Engineer: The target is the DUF6957 domain-containing protein from Amphritea.

Target sequence: MKTTKEALEDMKHIIDILEDKGEPFDSGCPEDESFTMIERARRKSPEKPIRIVSNWIWWQIEYPLADLSRLAEQHLQPVKIRADQVLLDETNTYEGEQTLISTHLVDIRYDCVFESEDITYILCGPGTRKSVTPEQLAFFIGLP

Starting minibinder: STAETVELLRRLIRILRHYLPGDPRFKRVVALYNEWVRRINAGEPHREVFLELVEAAYVLAMALVEKLRTGQ

Predicted structure:
């Protein structure tokens, strides 16, 4: 059971990550280019399912240096995508106005083909970018 | 401080209104917040309302986090 003070601190972290979507970010592709990007995504990572998402946020994670080094050893970057609209999902897990959070970024190409650890995301339409802390992120990824 | 906590919970309600406007628990959180602030401004005892508010708000905030984490 959390104390009142601990509950308020948890709620502050939740407020901080959700309240502001960040600044406009000049990435993403027009919807009518999705076909071309699907083929490009498939050629790059044929084993990964594809999701096309919109209303997305680029979360730059302010990890400490030790964690950045650990990610780099795994060829991962300290970035995740949050998206609030799913236009296509080859895994049939999400659809429509559902929120998802990606695994860490492996590589981004063509300004919109966001390859994560397990899924390749095509970022459709305009999005935003913000910095988040590991403490804020912890609520959304769940600890084991 | 009381002023900082009032502002924190106001910001949370704004977020909950955006993501969960139809959740029946949201109306209760708002009602508790309004009563809490009213009692503060009136110089009335307000600790019991405050504790109930924090508990209700925390439950709903955690439900929002779970919804966003699972895509539900």

Analyst: Every structure and binding outcome here is a prediction from modelled complexes, not a measurement.

Engineer: The first round is R11E/Y58S/R69N. Binder R11 lies against target I15 and forms salt bridges with D16 and E19. Y58 covers target K2, A7, D10 and M11, hydrogen bonding to D10, while R69 rests on target F140, I141 and G142. Is this a gain-of-affinity change?

Analyst: No, predicted affinity drops sharply, and no reliable pose emerges. Glutamate probably repels the target's acidic pair and serine leaves its patch uncovered, though the replacements cannot be judged separately. The start remains the running best.

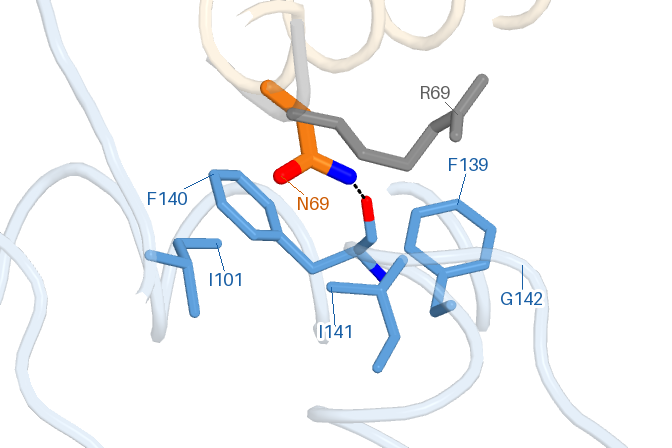
R69N near target F139, F140, I141 and G142, with the old side chain gray, the new one orange and target residues blue. These views use one predicted model apiece and draw its polar contacts as dashes; the text counts only contacts that most of the models share.

Engineer: In the binder's third helix, A61 grazes target M11 and I14, and M62 contacts target I14 and F139. Would A61L/M62W disrupt binding?

Analyst: Yes, predicted binding is severely disrupted, so the start stays. Both larger side chains reach those same partners, but binder L12 loses target M11, and Y19 and L64 lose target L18. The added bulk may wedge the surfaces apart.

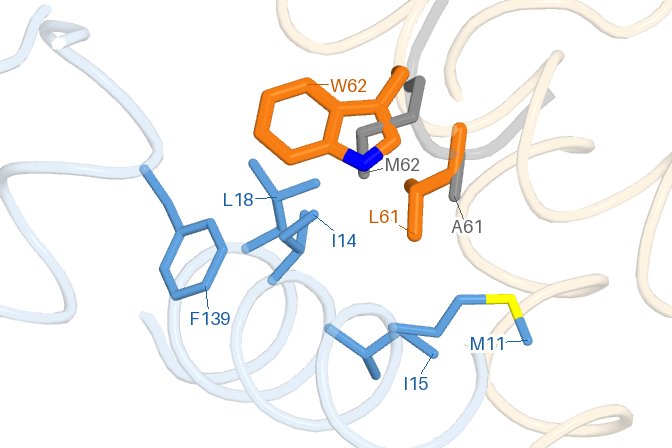
M62W and A61L with target M11, I14 and F139.

Engineer: Weaker or stronger: the binder with R11H/R14N/A61I? R11 pairs with target D16 and E19, R14 only brushes E19, and A61 just reaches target M11 and I14.

Analyst: Weaker in the prediction, and we keep the start. H11 still touches target I15 but makes no salt bridges, N14 has no stable partner, and I61 meets target I14. Binder Y19 and L64 again lose target L18. Lost charge pairing and crowding at 61 are both plausible causes.

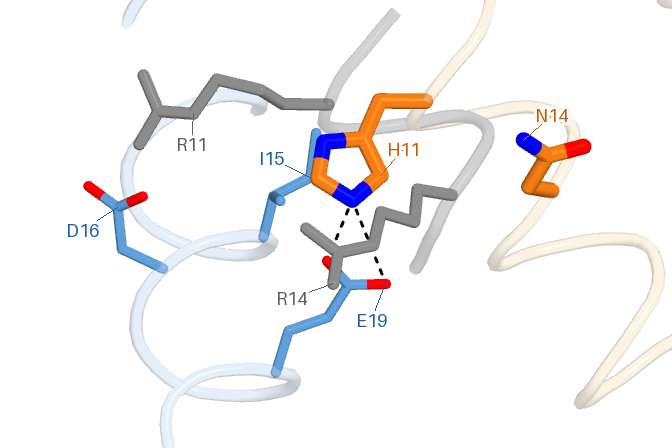
R11H and R14N beside target I15, D16 and E19.

Engineer: Binder L12 sits on target M11 and I15, R39 in the second helix has no lasting target contact, and M62 meets target I14 and F139. Rate L12F/R39K/M62I: helps, hurts or neutral?

Analyst: Neutral, as predicted, leaving the start in place. F12 adds target I14, K39 stays off the interface, and I62 loses its partners. Binder R11 also gives up its salt bridge to target D16. Gains and losses may cancel, and methionine at 62 seems dispensable.

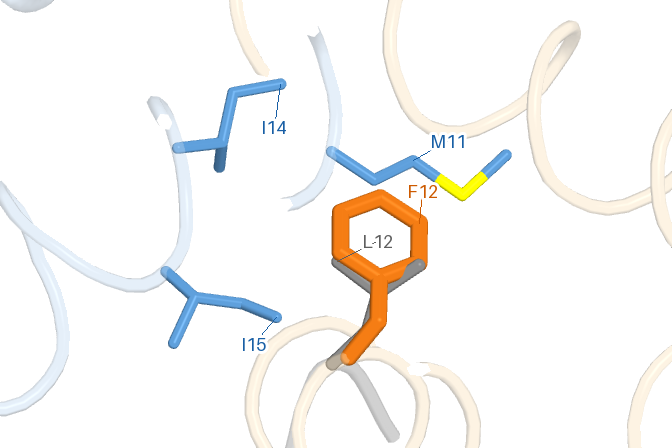
L12F against target M11, I14 and I15.

Engineer: Binder L51 skims target T4, and R69 lies on target F140, I141 and G142. In what direction, if any, would L51S/R69N move binding?

Analyst: Upward, by the prediction, and this becomes the running best. S51 has no consistent contact here. N69 keeps target F140 and hydrogen bonds to the backbone of F139, so a short amide may suit that exposed backbone, although S51 could contribute. The first round's collapse now looks more attributable to R11E or Y58S.

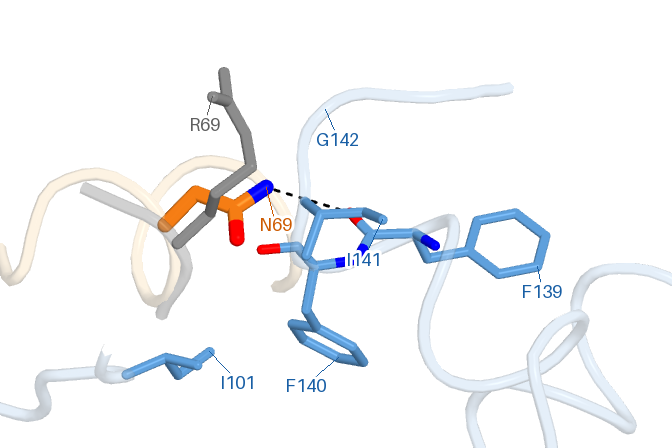
R69N beside target F139, F140, I141 and G142.

Engineer: On that new design, binder F50 touches target T4, Y58 covers target K2, A7, D10 and M11 with a hydrogen bond to D10, and L68 contacts target L18, T99 and F140. Is F50L/Y58F/L68I a gain-of-affinity change?

Analyst: Yes, predicted affinity improves, and all three join the running best. L50 retains target T4, and F58 covers the same patch without the hydrogen bond. I68 adds target I101, and its backbone hydrogen bonds to target Y94. Binder L9 and V54 gain target L8, while Y19 and L64 lose L18. Isoleucine's branching may fit its hydrophobic site better, but this round cannot assign the credit.

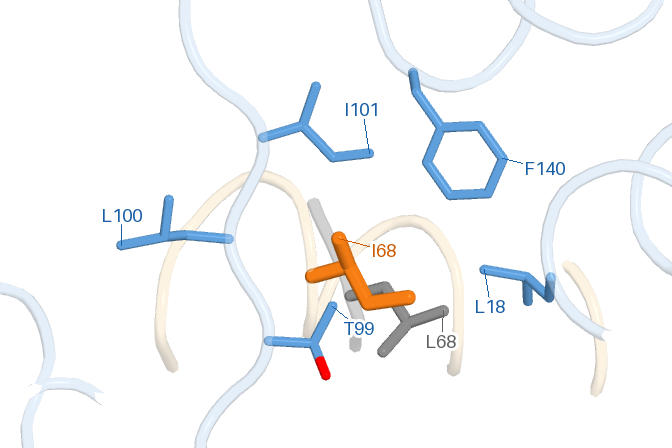
L68I among target L18, T99, I101 and F140.

Engineer: Binder R14 now forms a salt bridge with target E19, L50 touches target T4, and the backbone of G71, past the third helix, hydrogen bonds to target Q98. Would R14H/L50T/G71L disrupt binding?

Analyst: Yes, binding is predicted to weaken, so none is kept. H14 and T50 lose their partners. L71 leans on target Y94 in place of the Q98 bond, and binder I68 and N69 lose their backbone bonds to Y94. Glycine may permit a backbone shape that these bonds need.

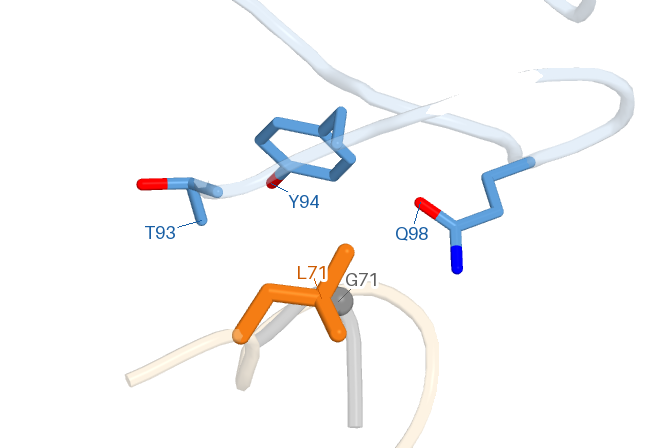
G71L near target T93, Y94 and Q98.

Engineer: Weaker or stronger: the binder with R11E/L50Y/I68M? R11 touches target I15 and pairs with D16 and E19, L50 meets target T4, and I68 nestles among target L18, T99, I101 and F140.

Analyst: Much weaker in the prediction, without a dependable pose, and the running best holds. Both variants carrying R11E collapse, consistent with charge repulsion, but the bulkier tyrosine or flexible methionine could share the blame.

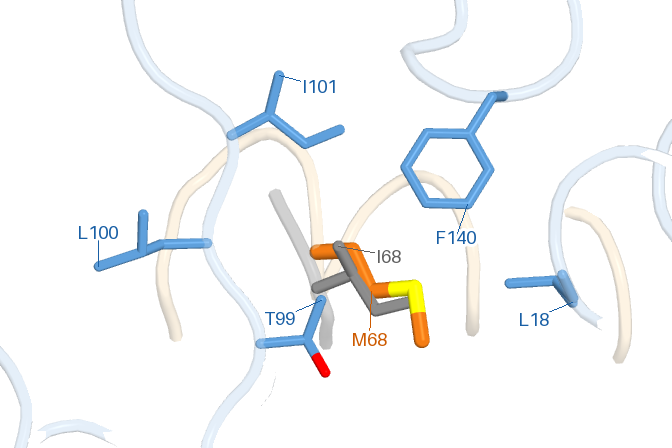
I68M with target L18, T99, I101 and F140.

Engineer: Binder Y19 hydrogen bonds to target R82, and I68 occupies the site around target L18, I101 and F140. Rate Y19F/I68T: helps, hurts or neutral?

Analyst: It hurts predicted binding badly and is discarded. No convincing complex forms. Phenylalanine lacks the hydroxyl that can bond to R82, and threonine puts a smaller, polar group in a greasy site. Either could matter.

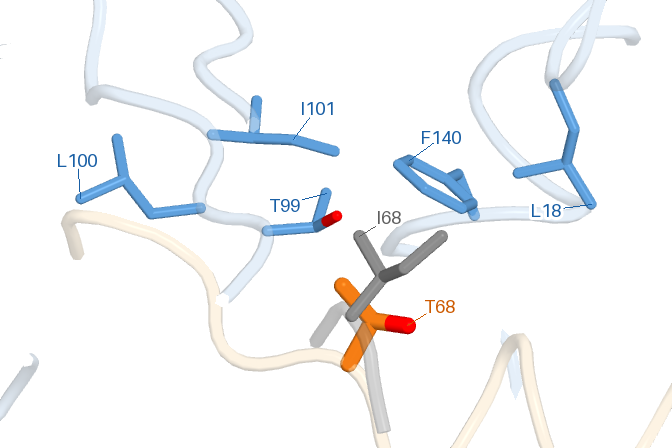
I68T among target L18, T99, I101 and F140.

Engineer: Binder I15 touches the target's own I15, V54 contacts target T4 and L8, and F58 spans target K2, A7, D10 and M11. In what direction, if any, would I15A/V54F/F58W move binding?

Analyst: Downward, in the model, so the running best stands. A15 loses contact, F54 adds target M11, and W58 trades target A7 for F139. Binder T5 and L9 lose target L8, and R14 loses its salt bridge. The larger rings may displace the first helix while alanine leaves a gap.

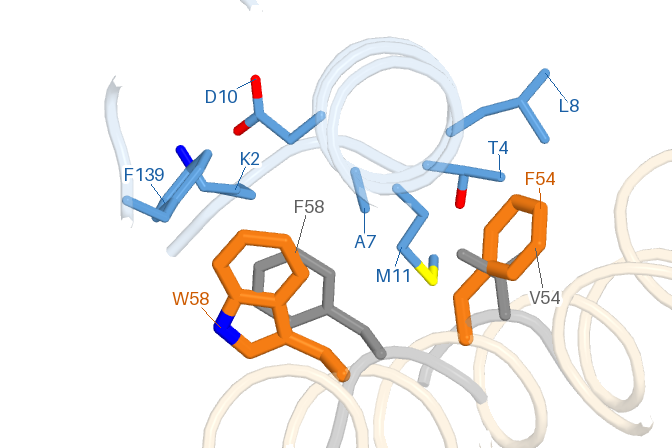
F58W and V54F with target T4, A7, L8, M11 and F139.

Engineer: Binder R14 pairs with target E19, and binder I15 rests on target I15. Is R14K/I15L a gain-of-affinity change?

Analyst: No, predicted affinity is about the same, and neither is adopted. K14 holds no steady contact, while L15 reaches target I15, L18 and E19. The salt bridge from 14 may be minor, or the broader packing may compensate.

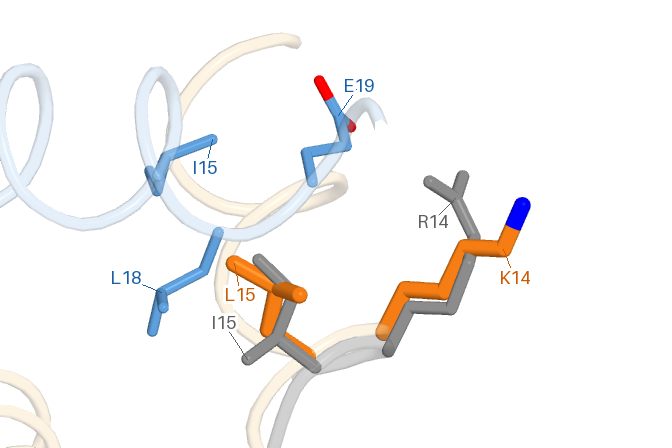
I15L and R14K beside target I15, L18 and E19.

Engineer: Binder V54 contacts target T4 and L8, and F58 covers the patch around target A7 and M11. N69 touches target F140 and hydrogen bonds to Y94 and the F139 backbone. Would V54G/F58H/N69D disrupt binding?

Analyst: Yes, predicted binding falls steeply, with no trustworthy pose, and the running best is unchanged. Glycine removes packing and can loosen a helix, histidine is more polar than phenylalanine, and aspartate lacks the amide that donates a hydrogen bond. Their shares are unresolved.

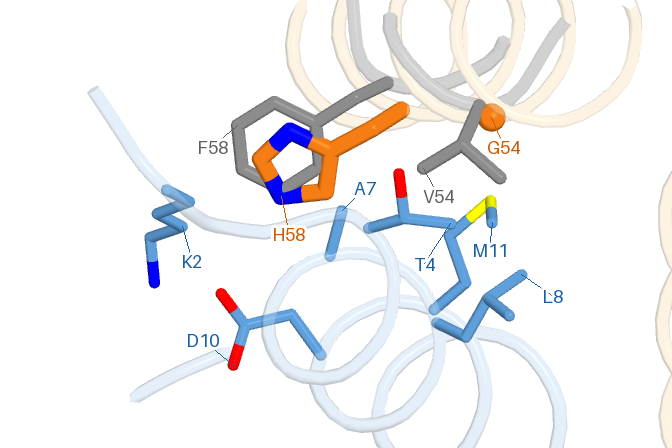
F58H and V54G near target T4, A7, L8, D10 and M11.

Engineer: Weaker or stronger: the binder with L50V/F58Y? L50 touches target T4, and F58 lies across target K2, A7, D10 and M11.

Analyst: Neither, according to the prediction, so we keep the running best. V50 loses target T4, while Y58 retains the patch and restores the hydrogen bond to target D10. Unless these offset each other, the ring matters more than its hydroxyl, and the contact from 50 is secondary.

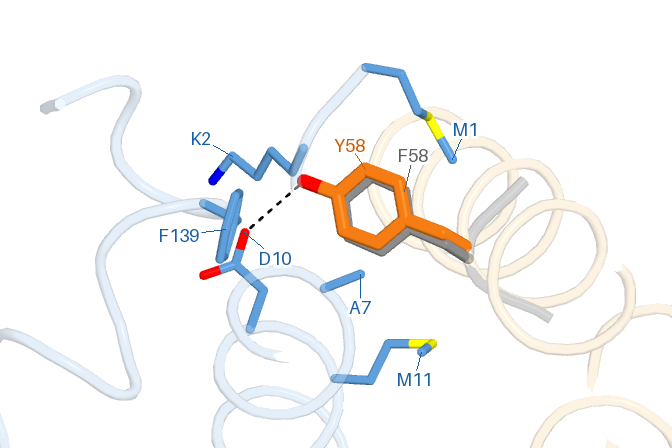
F58Y with target K2, A7, D10 and M11.

Engineer: Binder L8 contacts target L8, K12 and I15, and I68 sits among target L18, T99, I101 and F140. Rate L8E/I68H: helps, hurts or neutral?

Analyst: It hurts heavily in the prediction and is dropped. The model finds no credible pose. Both replacements put polar groups into largely hydrophobic surroundings, and nearby target K12 apparently cannot make up for that.

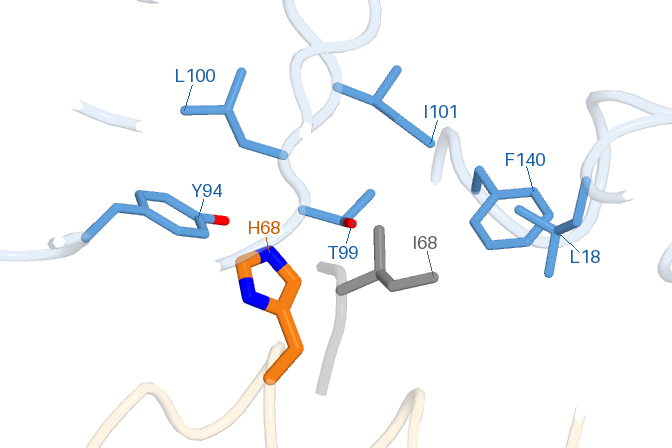
I68H, with the variant laid onto the earlier design's pose, near target L18, Y94, I101 and F140.

Engineer: Binder F58 covers target K2, A7, D10 and M11. I68 touches target L18, T99, I101 and F140, with a backbone bond to Y94. In what direction, if any, would F58Y/I68L move binding?

Analyst: Downward, as computed, so neither is kept. Y58 regains its bond to target D10, but L68 loses target I101, and both it and N69 lose their bonds to Y94. Binder R14's salt bridge also goes. Since F58Y was tolerated alongside L50V, leucine at 68 is the likelier cause.

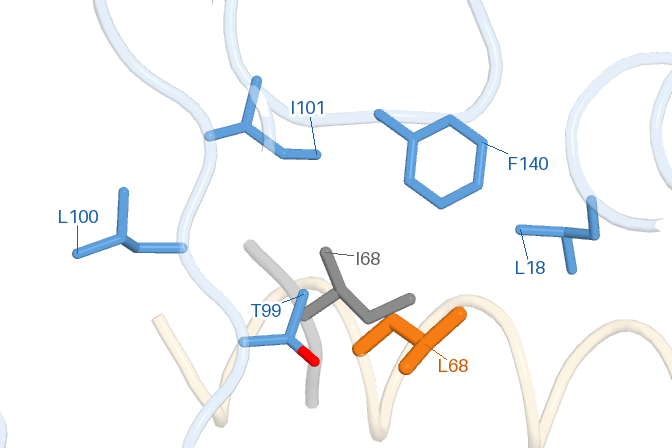
I68L among target L18, T99, I101 and F140.

Engineer: Binder L8 meets target L8, K12 and I15, and V65 meets target I14, F139 and F140. Is L8M/V65L a gain-of-affinity change?

Analyst: No, predicted affinity is greatly reduced, and the running best stays. M8 loses target I15, while L65 keeps valine's partners. Binder L9, L50 and A57 lose target L8, T4 and M11, respectively. Leucine might prop the helix away, but the contacts do not fully explain so large a drop.

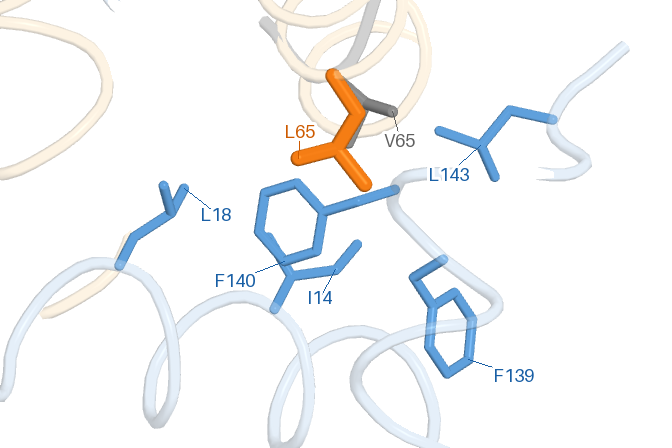
V65L against target I14, F139 and F140.

Engineer: Which design is best overall?

Analyst: The one carrying F50L/L51S/Y58F/L68I/R69N, predicted to bind far better than the start. Its modelled interface is confident and includes a hydrogen bond from binder S51 to target T4.

Final sequence: STAETVELLRRLIRILRHYLPGDPRFKRVVALYNEWVRRINAGEPHREVLSELVEAAFVLAMALVEKINTGQ

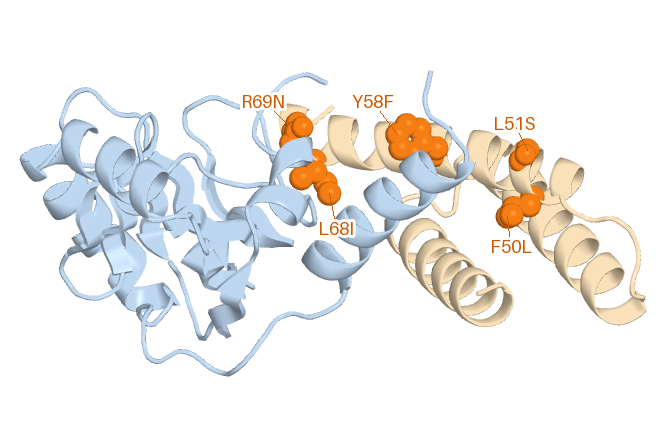
The whole final complex, with the target pale blue, the binder pale orange and side chains that differ from the start as orange spheres.

Engineer: What does this target want from a binder?

Analyst: The predictions favor hydrophobic side chains from the binder's first and third helices along target L8, M11, I14, I15 and L18. That means leucine at binder 8, leucine or phenylalanine at 12, isoleucine or leucine at 15, valine at 54, and phenylalanine or tyrosine at 58. Binder R11 supplies positive charge opposite target D16 and E19, and Y19 offers a hydroxyl to target R82.

Near target I101, F139 and F140, they favor binder V65, I68 and N69, with G71 preserving the backbone bond to target Q98. They disfavor acid at binder 11, polar groups at 8 or 68, losing the hydrophobic ring at 58, and extra bulk at 61 or 65. Every replacement came with others, so these preferences remain inferences.